# Binding along the helices of flagellar FliJ

An exposed helical surface poses an awkward chemical problem, because its nonpolar side chains lie among charged ones. A binder gains by covering nonpolar surface, but pays for each charge it strips of water without supplying a partner. The target here was a surface of this kind on the flagellar FliJ protein from Burkholderiaceae, and the binder was an 89-residue minibinder.

Target sequence: MYSRDKHTQLKGLHGLGQIRIRSALNELNLARSNVQALKQRLEDTERDIAQLDRERESLFEKHRGITDREGLFSLRRRASMLEIQRVDLSLARVQLDSNIEIAAKEASLAQAAVAAARRDRDKLEHVSRLWQREEKIHMHLQEEIDGTGGIPV

Starting design: GLSPDEIVRRIFNREQIIVALTLLRYIADWLNETGGPVSKSGDEAIRYSNSIVENNDPTEEDRRTLEEIYAAAKNPKIRAMIAEALKKI

This is the structural model for those sequences.
């Protein structure tokens, strides 16, 4: 009866320890995946900026030496559109860089949570070994009492 | 007397300054809202935008716009970088 109650409590605590480790690992995997997704978006943004810079240079070269009013109006309109797109991408790059730093901190915290959960499991396993040792000692004392005819100590 | 090539160059320079001031305003506003530090990409964008303003014949109106951005910015690093640009123009 007494031994069975402790065994049930230890199994419950071990199960909770395993659930906490599994949960912490899942959070770490999600955090690492988020960092990688943001880094990919940053690379794509940087590629798009480079393409816009090439389009701006091409636009300048195509209009080199132009004198007609309609051509100059067209140039102004096209240059405005490219530069508006470049502002949007430049701001996105700045925001992604900041978000990557935040996500990396979250991944580091998730990794620390895994380590903490493993330390907690190790503590529970240590307690479990101590209770098993106490149970063996208790059983040996009871067997000695029964075998000696009940002489008390 | 402006040559055709100089007219085209001035159109591009004008559009570049307008965009640089707009980007500086957006970055400053975003830093105000988040309270975060200037990232490496943010530092590069601010330096590039300041260089465009400094080197493309800024007007007195452009100076006033940059001063307005400085006054509204809370982040000390972007304030320092804009103040440096204001000294050059």
């Amino acid at each position: 009866m007494y031994s069975r109650d402790k065994h049930t409590q230890l199994k419950g605590l071990h199960g909770l320890g395993q659930i906490r480790i599994r949960s912490a690992l899942n959070e770490l995997n999600l955090a690492r995946s988020n960092v990688q997704a943001l880094k990919q978006r940053l690379e794509d943004t940087e590629r798009d900026i480079a393409q816009l810079d090439r389009e701006r240079e091409s636009l300048f070269e195509k209009h080199r030496g132009i004198t007609d009013r309609e051509g100059l109006f067209s140039l102004r309109r096209r240059a405005s559109m490219l530069e508006i797109q470049r502002v949007d991408l430049s701001l996105a790059r700045v925001q992604l860089d900041s978000n990557i730093e935040i996500a990396a901190k979250e991944a580091s915290l998730a990794q620390a949570a895994v380590a903490a959960a493993r330390r907690d499991r190790d503590k529970l396993e240590h307690v479990s070994r101590l209770w098993q040792r106490e149970e063996k000692i208790h059983m040996h004392l009871q067997e000695e009492i029964d075998g000696t005819g009940g002489i008390p100590v | 007397g402006l040559s055709p090539d100089e007219i085209v160059r001035r159109i591009f320079n004008r559009e570049q300054i307008i965009v640089a001031l707009t980007l500086l305003r957006y970055i400053a506003d975003w830093l105000n809202e988040t309270g975060g530090p200037v990232s490496k990409s943010g530092d590069e964008a601010i330096r590039y935008s300041n260089s465009i303003v400094e080197n493309n014949d800024p007007t007195e109106e452009d100076r006033r716009t940059l001063e307005e951005i400085y006054a509204a910015a809370k982040n000390p690093k972007i304030r320092a970088m804009i103040a440096e640009a204001l000294k050059k123009i």

Every structure and binding outcome described here was computed, not measured.

In the starting design, helix 1 of the binder ran from the target's F60, L72 and L75, past V87 and L91, to V94 and S98. The binder's next loop and the start of helix 2 met the target's D97. Each design was made from the current lead, meaning the best so far, and compared with it. Replacement positions always refer to the binder.

## Helix 1 and the loop that follows it

Replacing Q with H at position 16 and S with H at position 39 yielded a much looser predicted binder than the starting design. The binder's Q16, in helix 1, had only grazed the target's R56 and E83, while S39, in the loop, had rested against the target's D97. The variant could not be placed reliably on the target, so its contacts were unknown. A ring may have crowded the loop, but the two effects could not be separated.

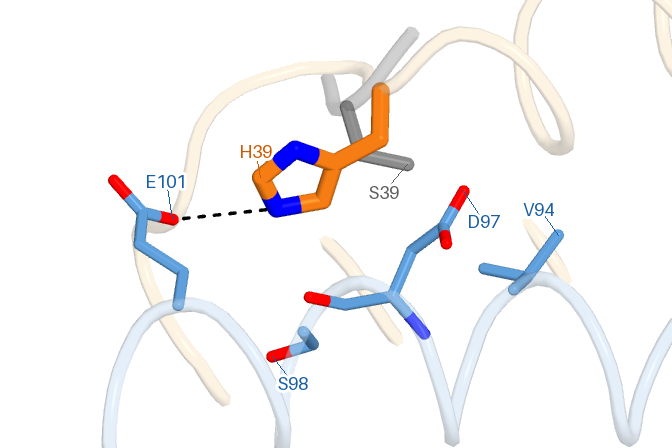
S to H at position 39, with the old side chain in gray, the new one in orange and target residues V94, D97, S98 and E101 in blue. The close-ups each come from a single predicted structure, whose polar contacts are dashed; the text follows the consensus of the predictions, so the two can differ.

The pairing of W to N at position 30 with S to H at position 39 was predicted to be strongly detrimental to binding. The binder's W30, in helix 1, had covered the target's V94, Q95 and S98, a span that small, polar asparagine could hardly match. No dependable complex emerged. Histidine 39 was common to both designs so far, but was never tested alone.

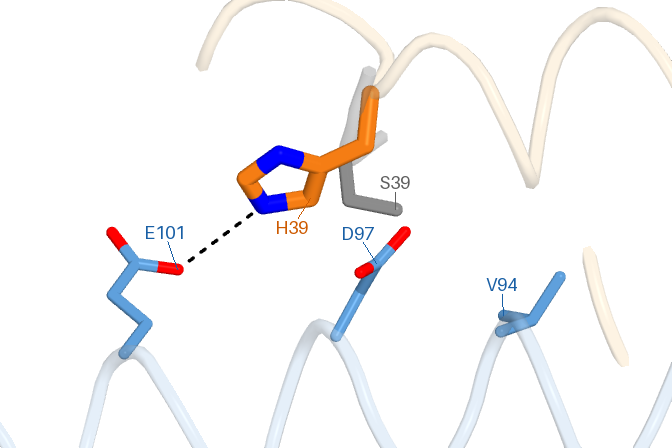
S to H at position 39, beside target residues V94, D97 and E101.

With I to L at position 11 and Q to R at position 16, predicted affinity fell. The binder's I11, in helix 1, had packed against the target's L72 and R76, and the new arrangement was uncertain. Leucine kept the nonpolar character but moved the branch point, while arginine brought positive charge near the target's R56 and E83. Either shape or charge could have mattered.

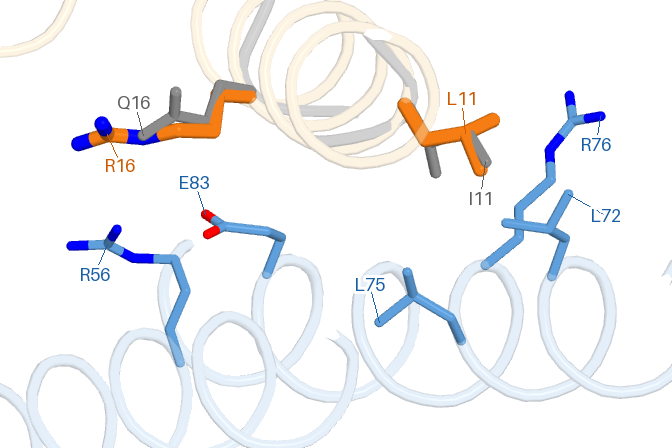
I to L at position 11 and Q to R at position 16, with target residues R56, L72, L75, R76 and E83.

Changing V to I at position 8 and Y to E at position 48 gave a far looser binder in the prediction. The binder's V8, in helix 1, had nestled against the target's F60 and L75, whereas Y48, in helix 2, had only skimmed the target's R56 and R86. An extra methyl group may have overfilled a snug site, although there was no trustworthy structure to confirm this.

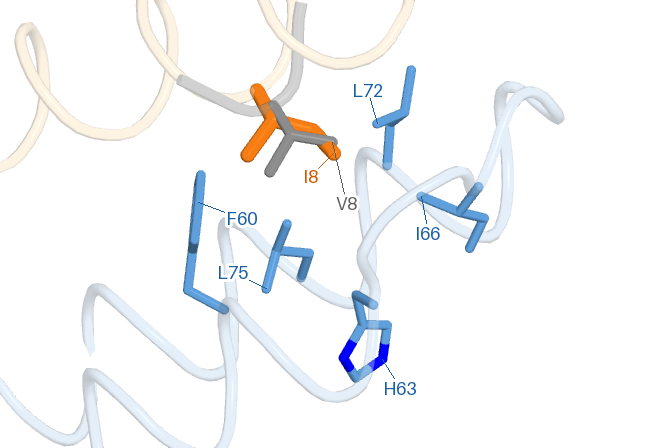
V to I at position 8, among target residues F60, H63, I66, L72 and L75.

Together, I to K at position 11 and W to H at position 30 were predicted to be detrimental. Lysine put a charge where isoleucine had met the target's L72 and R76, and histidine offered the target's V94, Q95 and S98 a smaller, more polar ring. Both plausibly weakened nonpolar packing, but the binding geometry was unresolved.

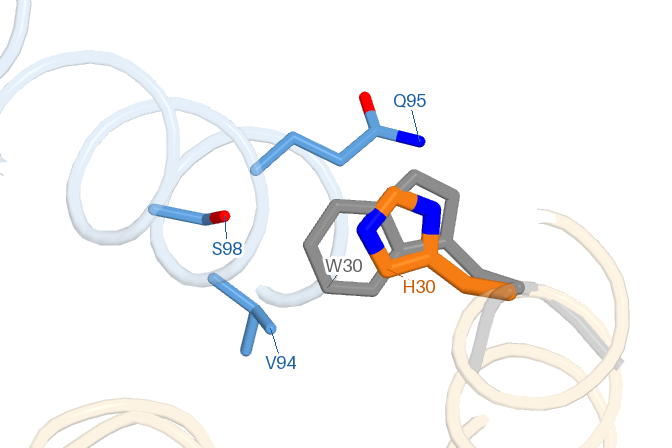
W to H at position 30, laid onto the starting design's pose, with target residues V94, Q95 and S98.

With W to I at position 30 alone, computed affinity dropped. Tryptophan's contacts with the target's V94, Q95 and S98 gave way to no clearly defined complex. Since isoleucine is also hydrophobic, the result suggested that this patch needed the breadth of a flat ring as well as nonpolar character.

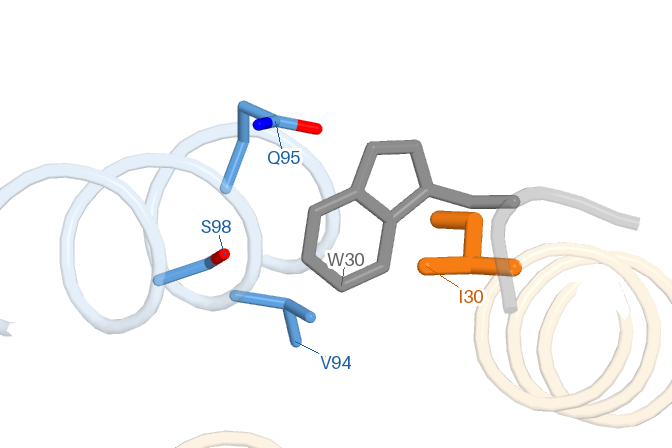
W to I at position 30, facing target residues V94, Q95 and S98.

## The start of helix 2 and the face of helix 1

Replacing S with N at position 41 yielded a binder predicted to be about equivalent to the current lead. At the start of helix 2, serine had packed against the target's R93 and D97, hydrogen bonding to D97 through both side chain and backbone. Asparagine kept these interactions and added a hydrogen bond to the target's R93, while some packing shifted elsewhere. An exposed hydrogen bond often just replaces one to water, which may explain the tie. The starting design remained the lead.

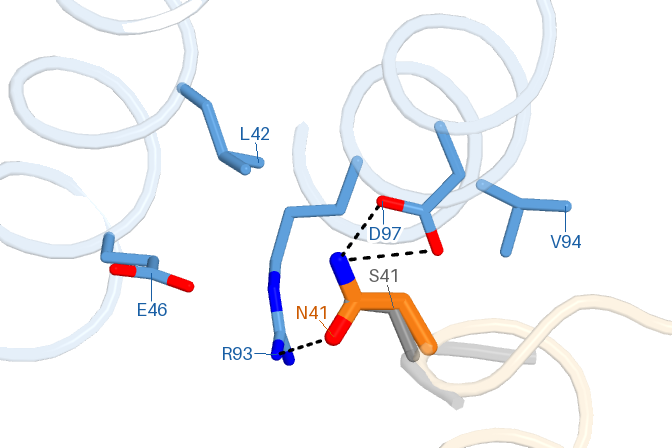
S to N at position 41, with target residues L42, E46, R93, V94 and D97.

On its own, I to R at position 11 was predicted to harm binding severely. Isoleucine had lain against the target's L72 and R76, and the arginine variant found no convincing placement. A long cation probably suited neither the leucine nor the like charge beside it, a reading consistent with the earlier lysine design.

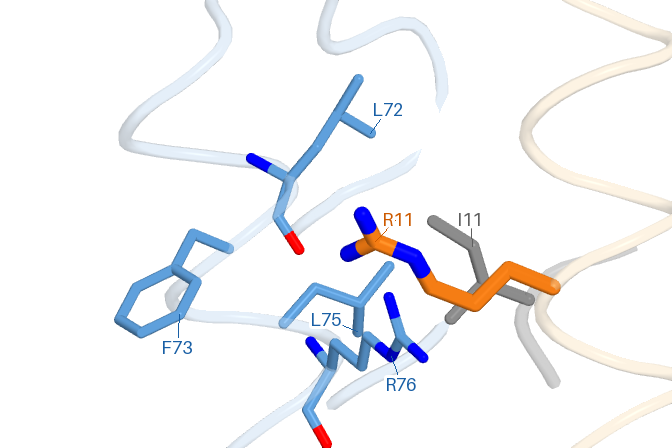
I to R at position 11, laid onto the starting design's pose, with target residues L72, F73, L75 and R76.

With Y to L at position 26 and S to Y at position 39, modelled affinity fell sharply. The binder's Y26, in helix 1, had covered the target's V87 and L91, and the new contacts could not be assigned. Every design that put a ring at position 39, beside the target's D97, had fared very poorly. That suggested crowding, although each also carried another replacement.

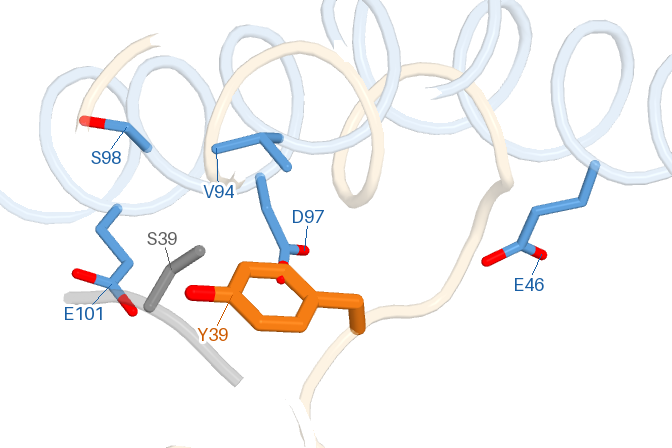
S to Y at position 39, laid onto the starting design's pose, with target residues E46, V94, D97, S98 and E101.

Changing R to A at position 9 and Y to I at position 26 produced a looser predicted binder. The binder's R9, in helix 1, had scarcely reached the target's F60, so the more obvious loss was tyrosine's packing on the target's V87 and L91. Isoleucine may have been too short to substitute, but with paired replacements and an uncertain structure, the cause stayed open.

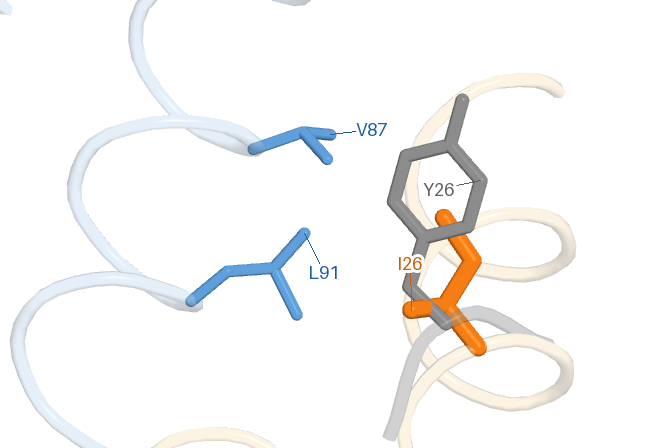
Y to I at position 26, opposite target residues V87 and L91.

The replacement of S by K at position 41 was predicted to be strongly beneficial. Lysine retained the packing on the target's R93 and D97 and the backbone hydrogen bond to D97. It gave up serine's side-chain hydrogen bond, but reached further to pack on the target's L42 and form a salt bridge with E46. Elsewhere, the binder's E15 gained packing on the target's S80. A long hydrocarbon stem ending in a positive charge apparently supplied what serine and asparagine could not. This design became the current lead.

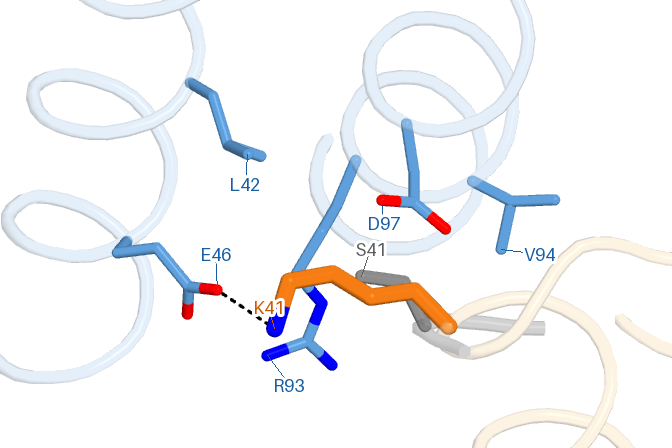
S to K at position 41, with target residues L42, E46, R93, V94 and D97.

## The target patches around F60 and V94

With F to S at position 12 and Y to E at position 48, predicted affinity rose. The binder's F12, in helix 1, had contacted the target's R56, L59, F60, L75 and A79. Serine kept the F60 contact and hydrogen bonded to R56 through side chain and backbone. Neither residue at position 48 held a steady target contact, and the binder's D5 lost a salt bridge to the target's R64. The new hydrogen bonds may have helped, but the contacts did not fully explain the gain. Both replacements joined K41 in the current lead.

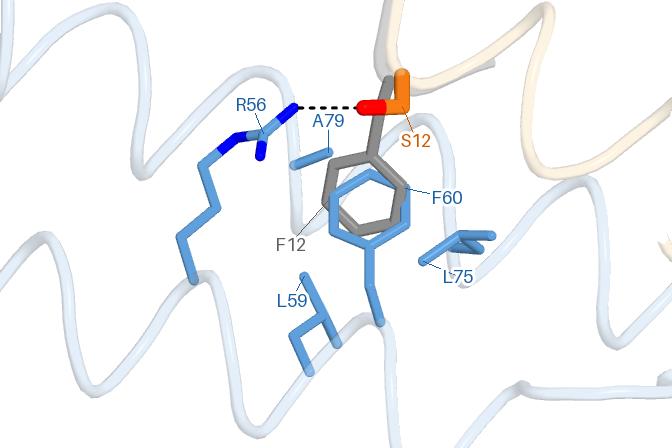
F to S at position 12, among target residues R56, L59, F60, L75 and A79.

Replacing S with Y at position 12 yielded a binder computed to be on a par with the current lead. Tyrosine still hydrogen bonded to the target's R56 and touched F60, while adding packing on R56 and E57 and a hydrogen bond to E57. The position seemed to accept a small or a large hydroxyl-bearing side chain, so reduced bulk alone was an unlikely explanation for the preceding gain. Serine was retained.

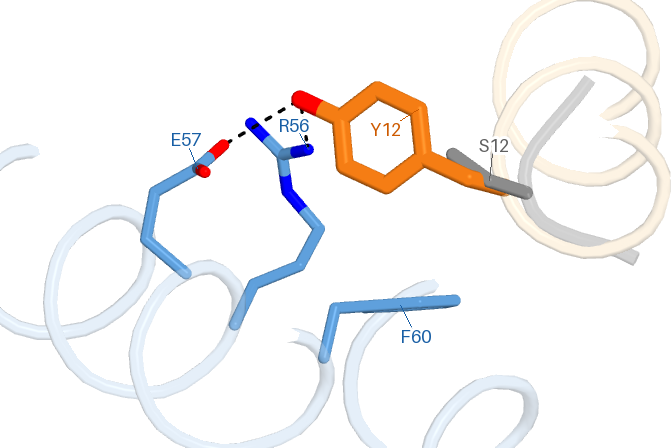
S to Y at position 12, beside target residues R56, E57 and F60.

A change of W to Y at position 30 was predicted to be detrimental. Tyrosine preserved the contacts with the target's Q95 and S98 but lost V94, which the binder's I27 now touched instead. Aromatic character alone appeared insufficient, supporting the inference that the site favored tryptophan's larger double ring.

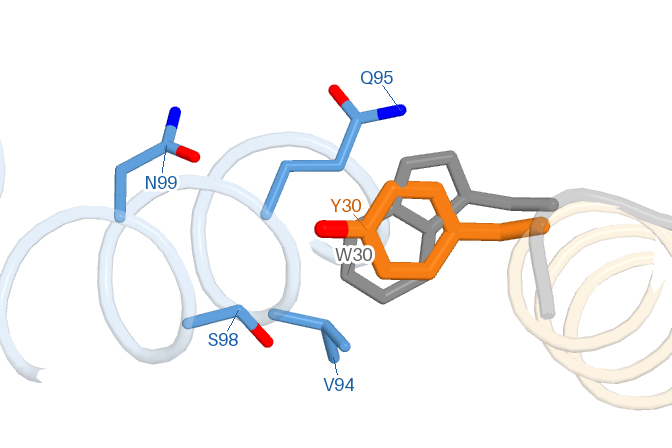
W to Y at position 30, with target residues V94, Q95, S98 and N99.

## The middle of the interface

With V to N at position 19 and L to Y at position 23, expected affinity fell steeply. In helix 1, the binder's V19 had packed against the target's E83 and V87, and L23 against the target's S90 and L91. No reliable bound structure was obtained. Asparagine is polar and a poor helix former, while tyrosine needs more room than leucine, so either could have disturbed this stretch.

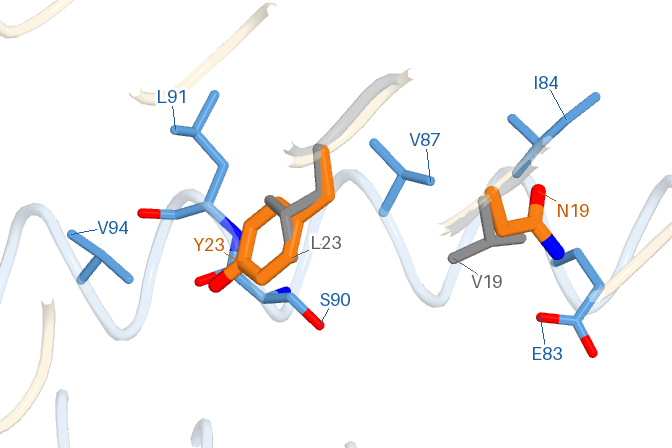
V to N at position 19 and L to Y at position 23, laid onto the current lead's pose, with target residues E83, V87, S90 and L91.

Changing V to M at position 8 and L to Y at position 23 yielded a much looser modelled binder. Both replacements put larger side chains into existing contacts, the former against the target's F60 and L75 and the latter against its S90 and L91. The resulting geometry was uncertain. Overpacking would fit the earlier designs at these positions, though neither replacement was isolated.

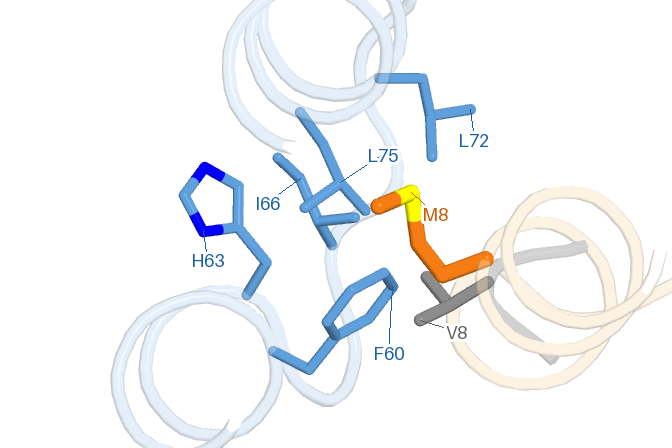
V to M at position 8, laid onto the current lead's pose, with target residues F60, H63, I66, L72 and L75.

The combination of L to R at position 23 and G to Y at position 42 was predicted to be highly detrimental. Arginine brought length and charge to leucine's place by the target's S90 and L91. The binder's G42, in helix 2, had made only glancing contact with the target's V94 and D97, and there may have been little room for a ring. Without a credible complex, neither explanation could be preferred.

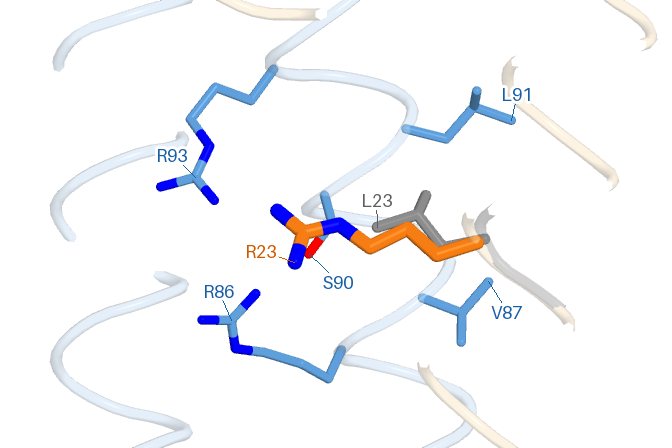
L to R at position 23, laid onto the current lead's pose, with target residues R86, V87, S90, L91 and R93.

With V to A at position 19 and Y to R at position 26, predicted affinity increased. Alanine still touched the target's E83, while arginine kept the packing on the target's L91 and formed a salt bridge with D88. Both positions, along with the binder's T22, lost contact with the target's V87, which the binder's L23 took up. The binder's E48 also gained a salt bridge to the target's R86. Arginine plausibly combined packing and charge pairing as leucine and isoleucine at position 26 could not, but helix-favoring alanine may also have contributed. Both replacements were kept.

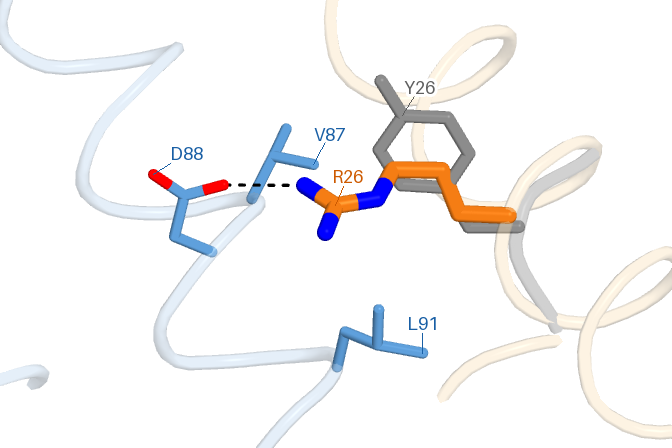
Y to R at position 26, with target residues V87, D88 and L91.

## The whole interface

That design was the best overall, with a confidently modelled interface and predicted binding far better than at the start. It carried F to S at position 12, V to A at 19, Y to R at 26, S to K at 41 and Y to E at 48.

Final design: GLSPDEIVRRISNREQIIAALTLLRRIADWLNETGGPVSKKGDEAIRESNSIVENNDPTEEDRRTLEEIYAAAKNPKIRAMIAEALKKI

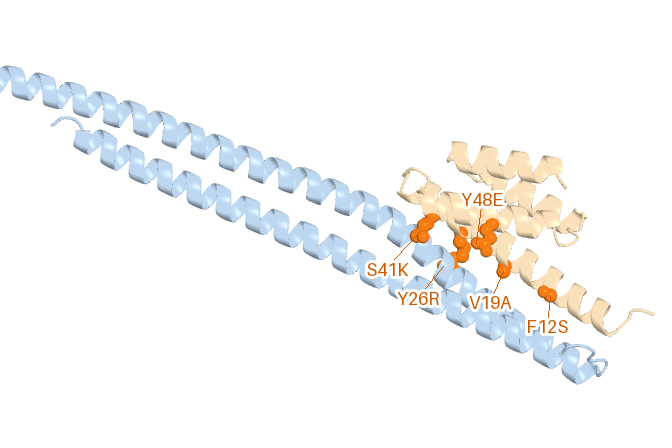
The final complex, with the target in pale blue, the binder in pale orange and the side chains that differ from the start as orange spheres.

The predictions favored a closely fitted nonpolar stripe along the binder's helix 1: valine at position 8 against the target's F60 and L75, isoleucine at 11 against its L72, L75 and R76, leucine at 23 against its V87, S90 and L91, and tryptophan at 30 across its V94, Q95 and S98.

Around that stripe, they favored charged side chains able to reach an opposite charge. The clearest case was lysine at position 41, paired with the target's E46. Arginine at 26 and glutamate at 48 met the target's D88 and R86 respectively, although they, like alanine at 19, were supported only by paired replacements. Position 12 accepted serine or tyrosine as a partner for the target's R56.

The predictions disfavored positive charge at position 11 and smaller substitutes for tryptophan at 30. Less conclusively, they also argued against longer or bulkier side chains at 8 and 23, and against rings in place of the small residues at 39 and 42.